# Nanobody substitutions against a bacterial thioesterase

The target is a bacterial thioesterase.

Target sequence: MKEKQKSFEVKIKVPFFDLDPMQIVWHANYLNYFEIARAALFEHNGIDLYSFFEKYQLIFPIIKTSTKHVLPLRHNDEIICKATLVDAYVKLIVDFEIRKVTDGKICTRGRTEQVAVKIPGMEMLFSMPEEVRRAFGF

Starting nanobody, numbered sequentially rather than by an antibody scheme: EVQLVESGGGQVETGGSLRLSCQASGSVSGIILTAWFRQRPGKEREFVATIESLGGRTTYGSSVKGRFTISRDNAKSTVYLQMNSLKPEDTAVYYCYALLPESESWGQGTQVTVSS

The predicted pose of the binder on its target:
């Protein structure tokens, strides 16, 4: 029996297109970095959320995002974004930590919360269905 | 309390294209996802496509996947449905839908008619 890995890191090089006029990463683009890391975490564990739509008619919209920015990111910064799956019983709760590769300093901490929604009725579920919870190792 | 107004419906020949728009107003920051549904004559309302407010992930019903594209313009609080390669079976009233944490909102619908 193979344990699911709760954390995964991805390396990202900050592109020019992510910058605001002050030449730092615009806060909305941090959500893209989080998505890259979350997708990598799920893929590493053999989890494809799109397959849950095909099999169970479930999608997992994000209902809450929080961020705390400590240091700015600039063009060509190399960062490591770590995604950690904290909970999968009621919501999918994923924590994020972004560090610069050069000095290991934390630049941003974040969290996303996703709920299960059943299609076509658009019913938000109060807990993760058992098949989803088990797929995440909870 | 989110209000949704659809536009862009009309008549088109088989193989044609239309773009529907859904403009949201009111408490739009709380929208979790926006979706399109349609109701064909004599049929139940069916799912067409959805786009999540955060992250922009999209999901499509099997009958429209590859032909329809849902997208969003945040500056205009507007969600679009680009409908390509239209078929007579796509004739329906198309409804915009928004899901919020404790409520939902529907538009009044816009008619799409695809002629042979």
């Amino acid at each position: 029996m193979k344990e699911k890995q709760k954390s995964f890191e991805v390396k990202i090089k900050v592109p020019f297109f992510d910058l605001d006029p002050m030449q730092i990463v615009w806060h909305a683009n941090y959500l893209n970095y989080f998505e890259i890391a979350r997708a990598a975490l799920f893929e590493h564990n053999g989890i494809d959320l799109y397959s849950f739509f095909e099999k169970y008619q479930l999608i997992f919209p994000i209902i809450k995002t929080s961020t705390k920015h400590v240091l700015p990111l600039r063009h060509n910064d190399e960062i490591i974004c770590k995604a950690t799956l904290v909970d999968a019983y009621v919501k999918l709760i994923v924590d994020f930590e972004i560090r610069k590769v050069t000095d290991g300093k934390i630049c941003t901490r974040g969290r996303t919360e996703q709920v299960a929604v059943k299609i076509p009725g658009m019913e938000m579920l109060f807990s993760m269905p058992e098949e989803v919870r088990r797929a995440f190792g909870f | 309390e989110v209000q949704l107004v659809e536009s862009g419906g009309g008549q088109v020949e088989t193989g044609g294209s239309l773009r529907l728009s859904c403009q949201a107003s009111g408490s739009v920051s709380g929208i979790i996802l926006t979706a399109w549904f349609r109701q064909r004559p004599g049929k139940e309302r069916e799912f067409v496509a959805t786009i999540e407010s955060l992250g922009g992930r999209t999901t499509y019903g099997s009958s429209v996947k590859g032909r329809f594209t849902i997208s969003r313009d945040n500056a205009k609080s507007t969600v679009y449905l680009q409908m390509n390669s239209l078929k007579p079976e796509d004739t329906a009233v198309y409804y915009c839908y928004a899901l919020l944490p404790e409520s939902e909102s529907w538009g009044q619908g816009t008619q799409v008619t695809v002629s042979s």

Every structure and binding outcome here is a computed prediction, and none has been measured.

## P101E

Would P101E be a gain or a loss for predicted binding to the target?

A large gain. In the binder's CDR3, Pro101 only grazes the target's Met124, and Glu101 does the same. Elsewhere, binder Phe47 loses its contact with target Met122. These contacts do not explain the improvement, though a charged side chain may suit the edge of the interface, or removing proline may free the loop. P101E is carried forward.

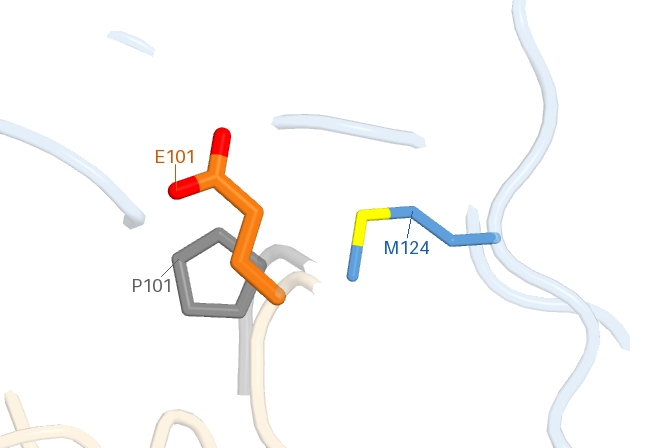
P101E beside target Met124, with the old side chain in gray, the new one in orange and target residues in blue. In every panel, a dashed line is a polar contact in that particular model; a bond that most other predictions lack is treated as absent in the text.

## T59G

Is T59G predicted to be an upgrade on the best design so far?

No, a steep downgrade. Thr59, in the binder's CDR2, rests against the target's Phe53 and Ile59. With glycine there, the nanobody cannot be placed reliably on the target. Losing the side chain probably leaves a gap beside these hydrophobic residues and may also loosen the backbone. Thr59 stays.

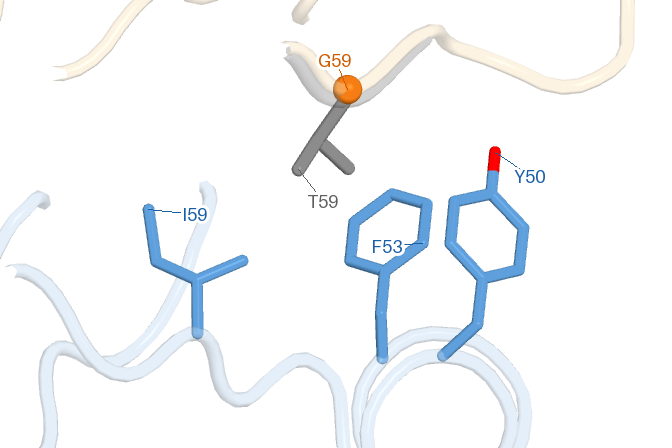
T59G laid onto the earlier design's pose, with target Tyr50, Phe53 and Ile59.

## R57E

Would the R57E variant be expected to bind less well than the best design so far?

Yes, much less well. The binder's CDR2 residue Arg57 forms a salt bridge with Glu35 on a target helix. The variant has no dependable binding pose, plausibly because reversing the charge turns that attraction into repulsion. Arg57 is retained.

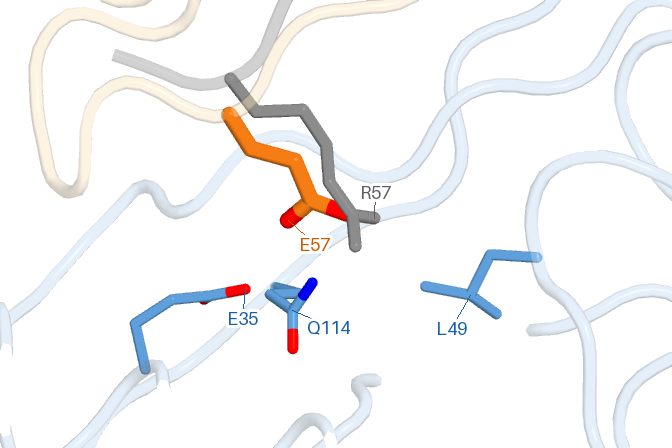
R57E with target Glu35, Leu49 and Gln114.

## T50E

Would T50E count as a predicted gain or loss?

A heavy loss. Thr50, in the binder's CDR2, makes only a glancing contact with target Ile59, yet with Glu50 the arrangement of the complex becomes uncertain. A longer, charged side chain may find neither room nor a polar partner beside this hydrophobic surface. The substitution is dropped.

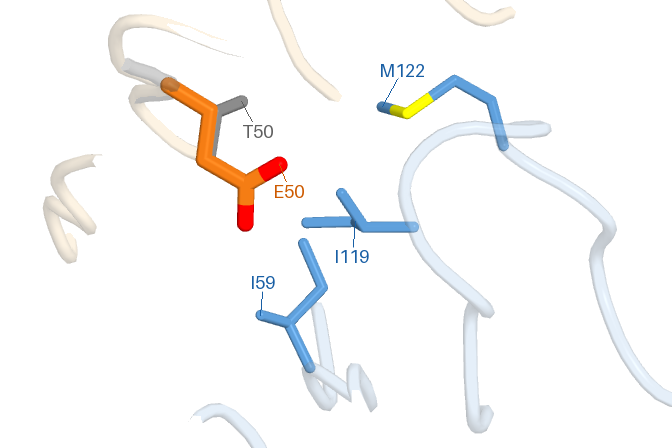
T50E superimposed on the earlier design's pose, with target Ile59, Ile119 and Met122.

## L33K

Does L33K come out as an upgrade in the predictions?

No, a major downgrade. Leu33, in the binder's CDR1, lies against the target's Pro61 and Met122, and the lysine variant finds no convincing fit. Neither target side chain can compensate a charge, so burying lysine's amino group between them is likely to be costly. Lysine is not kept.

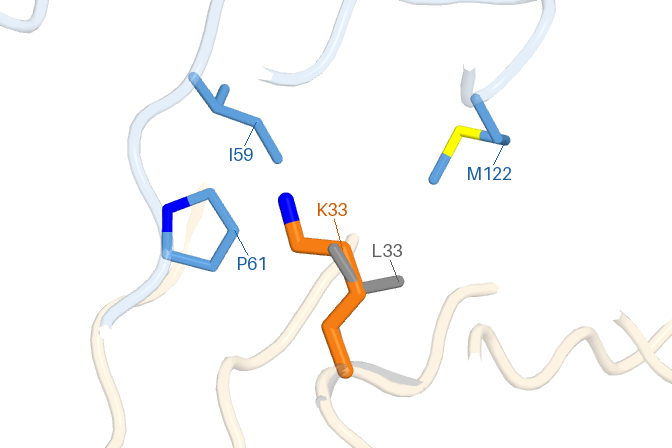
L33K laid onto the earlier design's pose, with target Ile59, Pro61 and Met122.

## L33V

Is the L33V variant predicted to bind less well than the best design so far?

No, it is predicted to bind better. Binder Val33 keeps leucine's contacts with target Pro61 and Met122 and adds target Ile59. Meanwhile, binder Thr59 exchanges its contact with Ile59 for one with target Tyr50. Valine preserves the hydrophobic character that lysine gives up, and its compact shape may let the surfaces settle together more snugly. The best design so far now carries L33V + P101E.

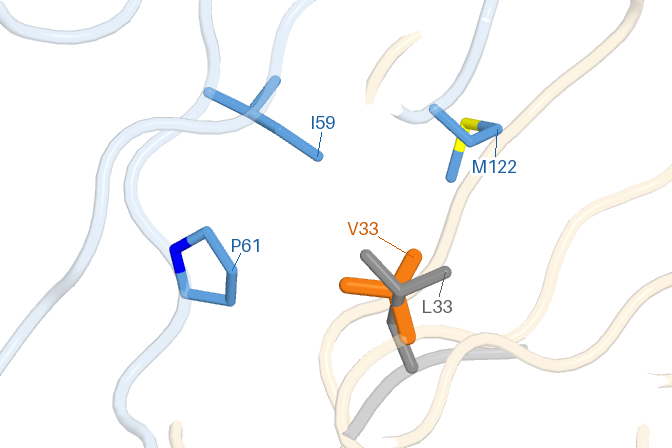
L33V with target Ile59, Pro61 and Met122.

## L99V

For modelled binding, is L99V a gain or a loss?

A large loss. Leu99, in the binder's CDR3, nestles against target Val117 and Met124. Val99 meets Met122 instead, and the nanobody shifts. Binder Val33 and Phe37 lose target Met122, and binder Thr59 loses target Phe53.

New contacts do appear: binder Phe37 reaches target Ile119, binder Leu54 meets target Ile63, and binder Glu52 hydrogen-bonds to the backbone of target Ile62. They evidently do not compensate. Leucine's reach seems to help hold the original pose, and Leu99 remains.

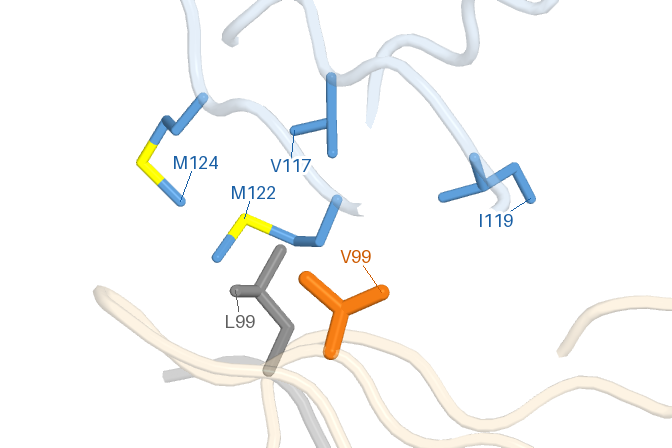
L99V with target Val117, Ile119, Met122 and Met124.

## E52D

Is E52D expected to be an upgrade?

No, a sharp downgrade. In the binder's CDR2, Glu52 sits against target Pro61, and so does the shorter Asp52. The contacts around it rearrange: binder Val33 loses target Ile59, while binder Thr59 moves from target Tyr50 back to Ile59. Binder Phe47 and Thr50 pick up target Pro120 and Met122, respectively.

This undoes the contact changes that came with L33V, which may contribute, although it does not clearly account for so large a drop. Glu52 stays.

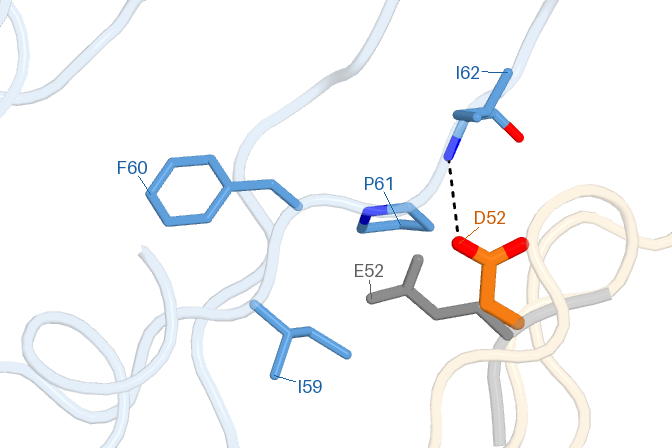
E52D with target Ile59, Phe60, Pro61 and Ile62.

## L99A

Would the L99A variant bind less well, by prediction, than the best design so far?

Yes, far less well. Binder Leu99 reaches target Val117 and Met124, and cutting it back to alanine leaves no trustworthy pose. A lone methyl group is presumably too short to cover that patch, in keeping with the valine result. Leucine is retained.

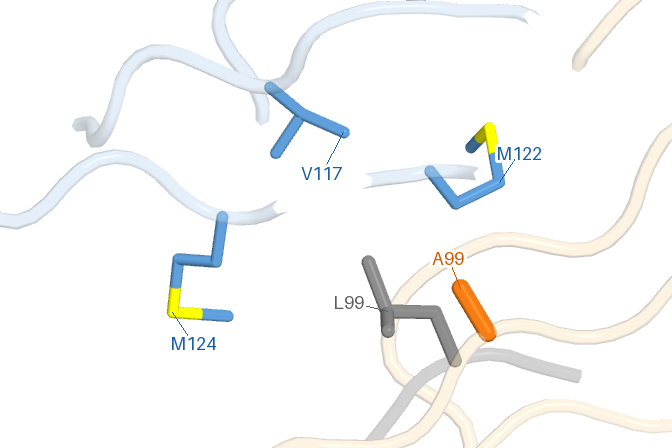
L99A with target Val117, Met122 and Met124.

## E101M

Should E101M be expected to bring a gain or a loss?

A severe loss. In the best design so far, binder Glu101 just brushes target Ile63 and Met124. Methionine might look a natural partner for both, but the variant does not settle into a reliable complex. Such light contacts offer little explanation, and glutamate's charge may matter more than what it touches. Glu101 stays.

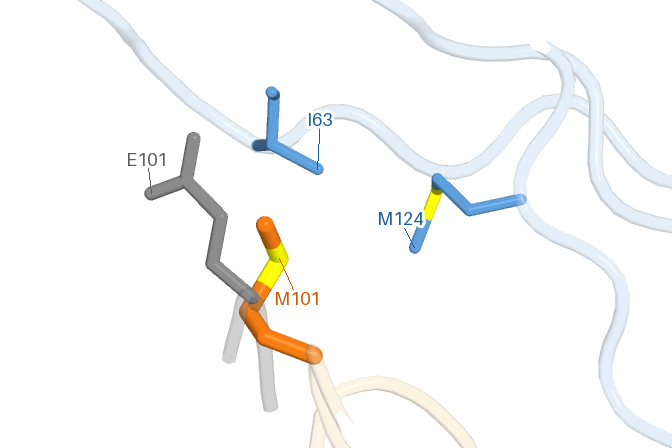
E101M with target Ile63 and Met124.

## L99N

Do the predictions make L99N an upgrade?

No, a large downgrade. Asparagine is close to leucine in size, but it offers a polar amide where binder Leu99 offers hydrocarbon to target Val117 and Met124. The variant's position on the target is unresolved. Together with valine and alanine, this suggests that the site needs both reach and hydrophobicity. Leu99 is kept.

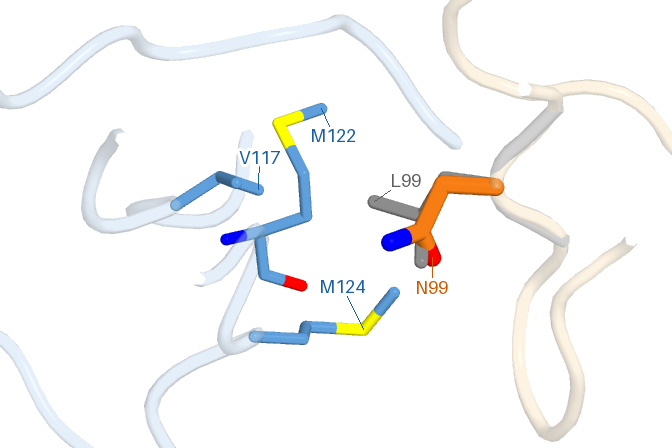
L99N superimposed on the earlier design's pose, with target Val117, Met122 and Met124.

## E101Y

Would modelled binding be weaker for the E101Y variant than for the best design so far?

Yes, much weaker. Binder Tyr101 presses against target Ile63 and Met124, which glutamate only skims, and binder Arg57 gains a contact with target Leu49. The added contact does not explain the decline. Since proline, methionine and tyrosine all fare worse than glutamate, this position may prefer a charged, water-friendly side chain to extra packing. Tyrosine is not carried forward.

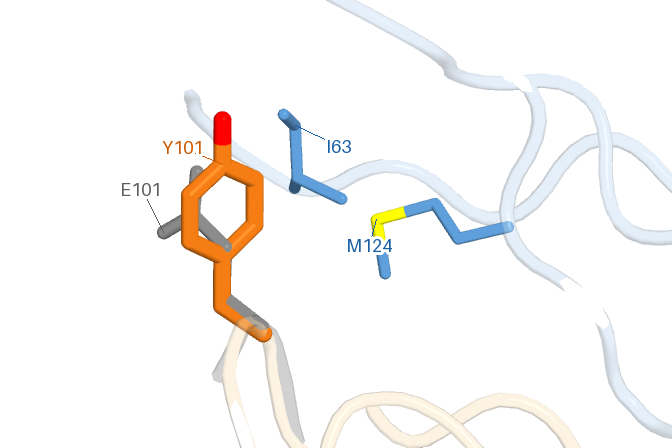
E101Y with target Ile63 and Met124.

## E52M

Is E52M a gain or a loss for computed binding?

A large loss. Binder Glu52 lies against target Pro61, and with methionine in its place no clear binding mode emerges. Aspartate keeps the charge and methionine roughly keeps the length, yet both do poorly. The position may therefore need a carboxylate at glutamate's particular reach, though the Pro61 contact does not show why. Glu52 remains.

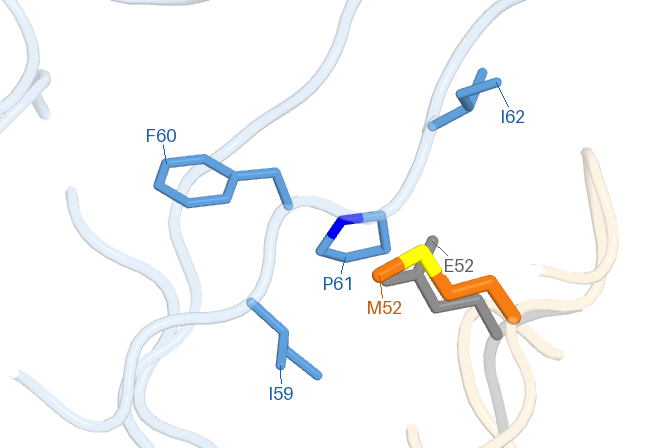
E52M with target Ile59, Phe60, Pro61 and Ile62.

## L54F

Is L54F a predicted upgrade?

No, more of a sidegrade. Leu54, in the binder's CDR2, leans on target Ile62. Phe54 does likewise, with no contacts gained or lost elsewhere. There appears to be room for a larger hydrophobic side chain, but the ring finds no additional partner. The best design so far keeps Leu54.

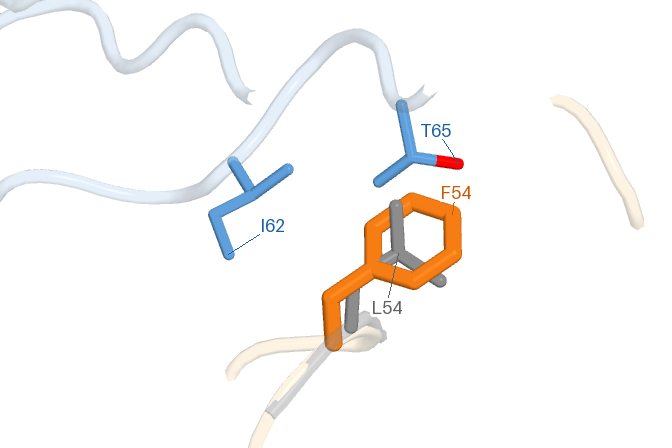
L54F with target Ile62 and Thr65.

## I32L

Is the I32L variant expected to bind less well than the best design so far?

Yes, far less well. Ile32, in the binder's CDR1, fits against target Pro61 and Ile63, whereas the leucine variant cannot be positioned with confidence. The two side chains are isomers, so shape is the likely cause. Isoleucine branches closer to the backbone, which may suit this surface or steady the loop. Ile32 stays.

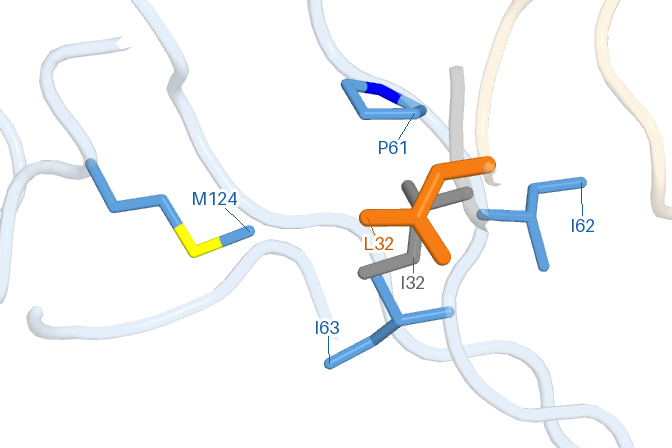
I32L with target Pro61, Ile62, Ile63 and Met124.

## R57E with Val33 in place

On the design carrying L33V + P101E, would R57E be a predicted gain or loss?

A large loss. Binder Arg57 pairs with target Glu35 while also lying near the like-charged target Arg38, so a reversal might seem to offer some relief. This time a pose is obtained, and it puts Glu57 close to Glu35 with no salt bridge to Arg38. Binder Thr59 also loses target Tyr50. Glu35 appears to dictate the preferred charge, and Arg57 is kept.

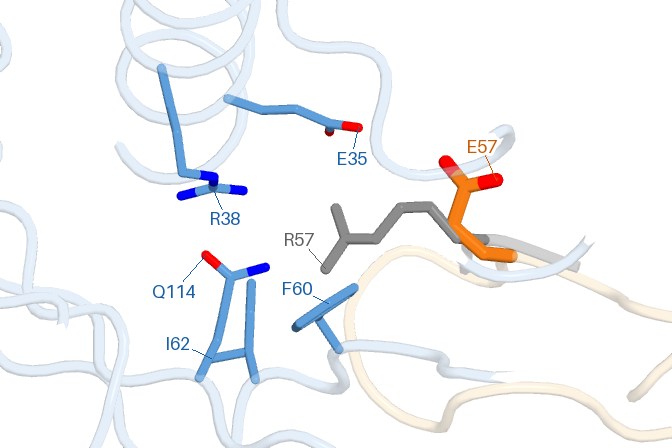
R57E with target Glu35, Arg38, Phe60, Ile62 and Gln114.

## What the target wants from a binder

The best design overall is L33V + P101E. It is predicted to bind far better than the starting nanobody, and its interface is modelled with confidence.

Final sequence: EVQLVESGGGQVETGGSLRLSCQASGSVSGIIVTAWFRQRPGKEREFVATIESLGGRTTYGSSVKGRFTISRDNAKSTVYLQMNSLKPEDTAVYYCYALLEESESWGQGTQVTVSS

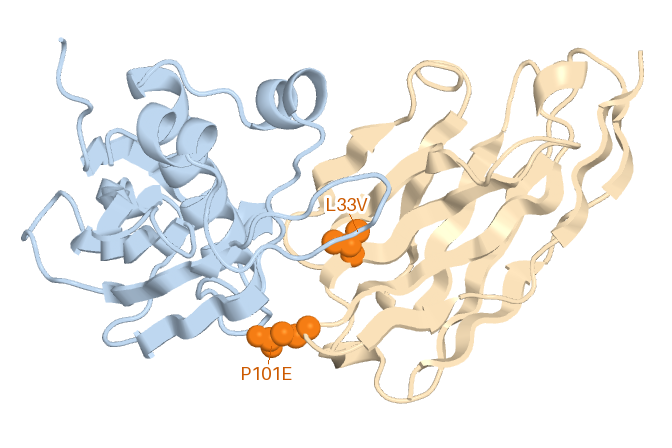
The final complex, with the target in pale blue, the binder in pale orange and the L33V + P101E side chains as orange spheres.

The predictions favor closely fitted hydrophobic side chains over the target's loops. Binder position 32 prefers isoleucine against target Pro61 and Ile63. Position 33 does best with compact valine among target Ile59, Pro61 and Met122, and position 99 with leucine reaching target Val117 and Met124. Position 54 accepts leucine or phenylalanine against target Ile62.

Among the binder's polar residues, the predictions favor Arg57 opposite target Glu35, Thr59 against target Tyr50 and Phe53, and Thr50 over a charged replacement. Glutamate is the best residue tried at both 52 and 101, for reasons the contacts leave open.

Other modelled contacts come from binder residues that are never varied, so their preferences are untested. Phe37 meets target Pro120 and Met122, Phe47 meets target Phe53 and Ile119, Tyr97 meets target Met122, and Lys65 hydrogen-bonds to target Tyr50.

The predictions argue against lysine at binder position 33, glutamate at 50 or 57, glycine at 59, a shorter or polar residue at 99, and methionine or tyrosine at 101. Conservative swaps also call for care: I32L, E52D and L99V each look mild, yet each brings a large predicted loss.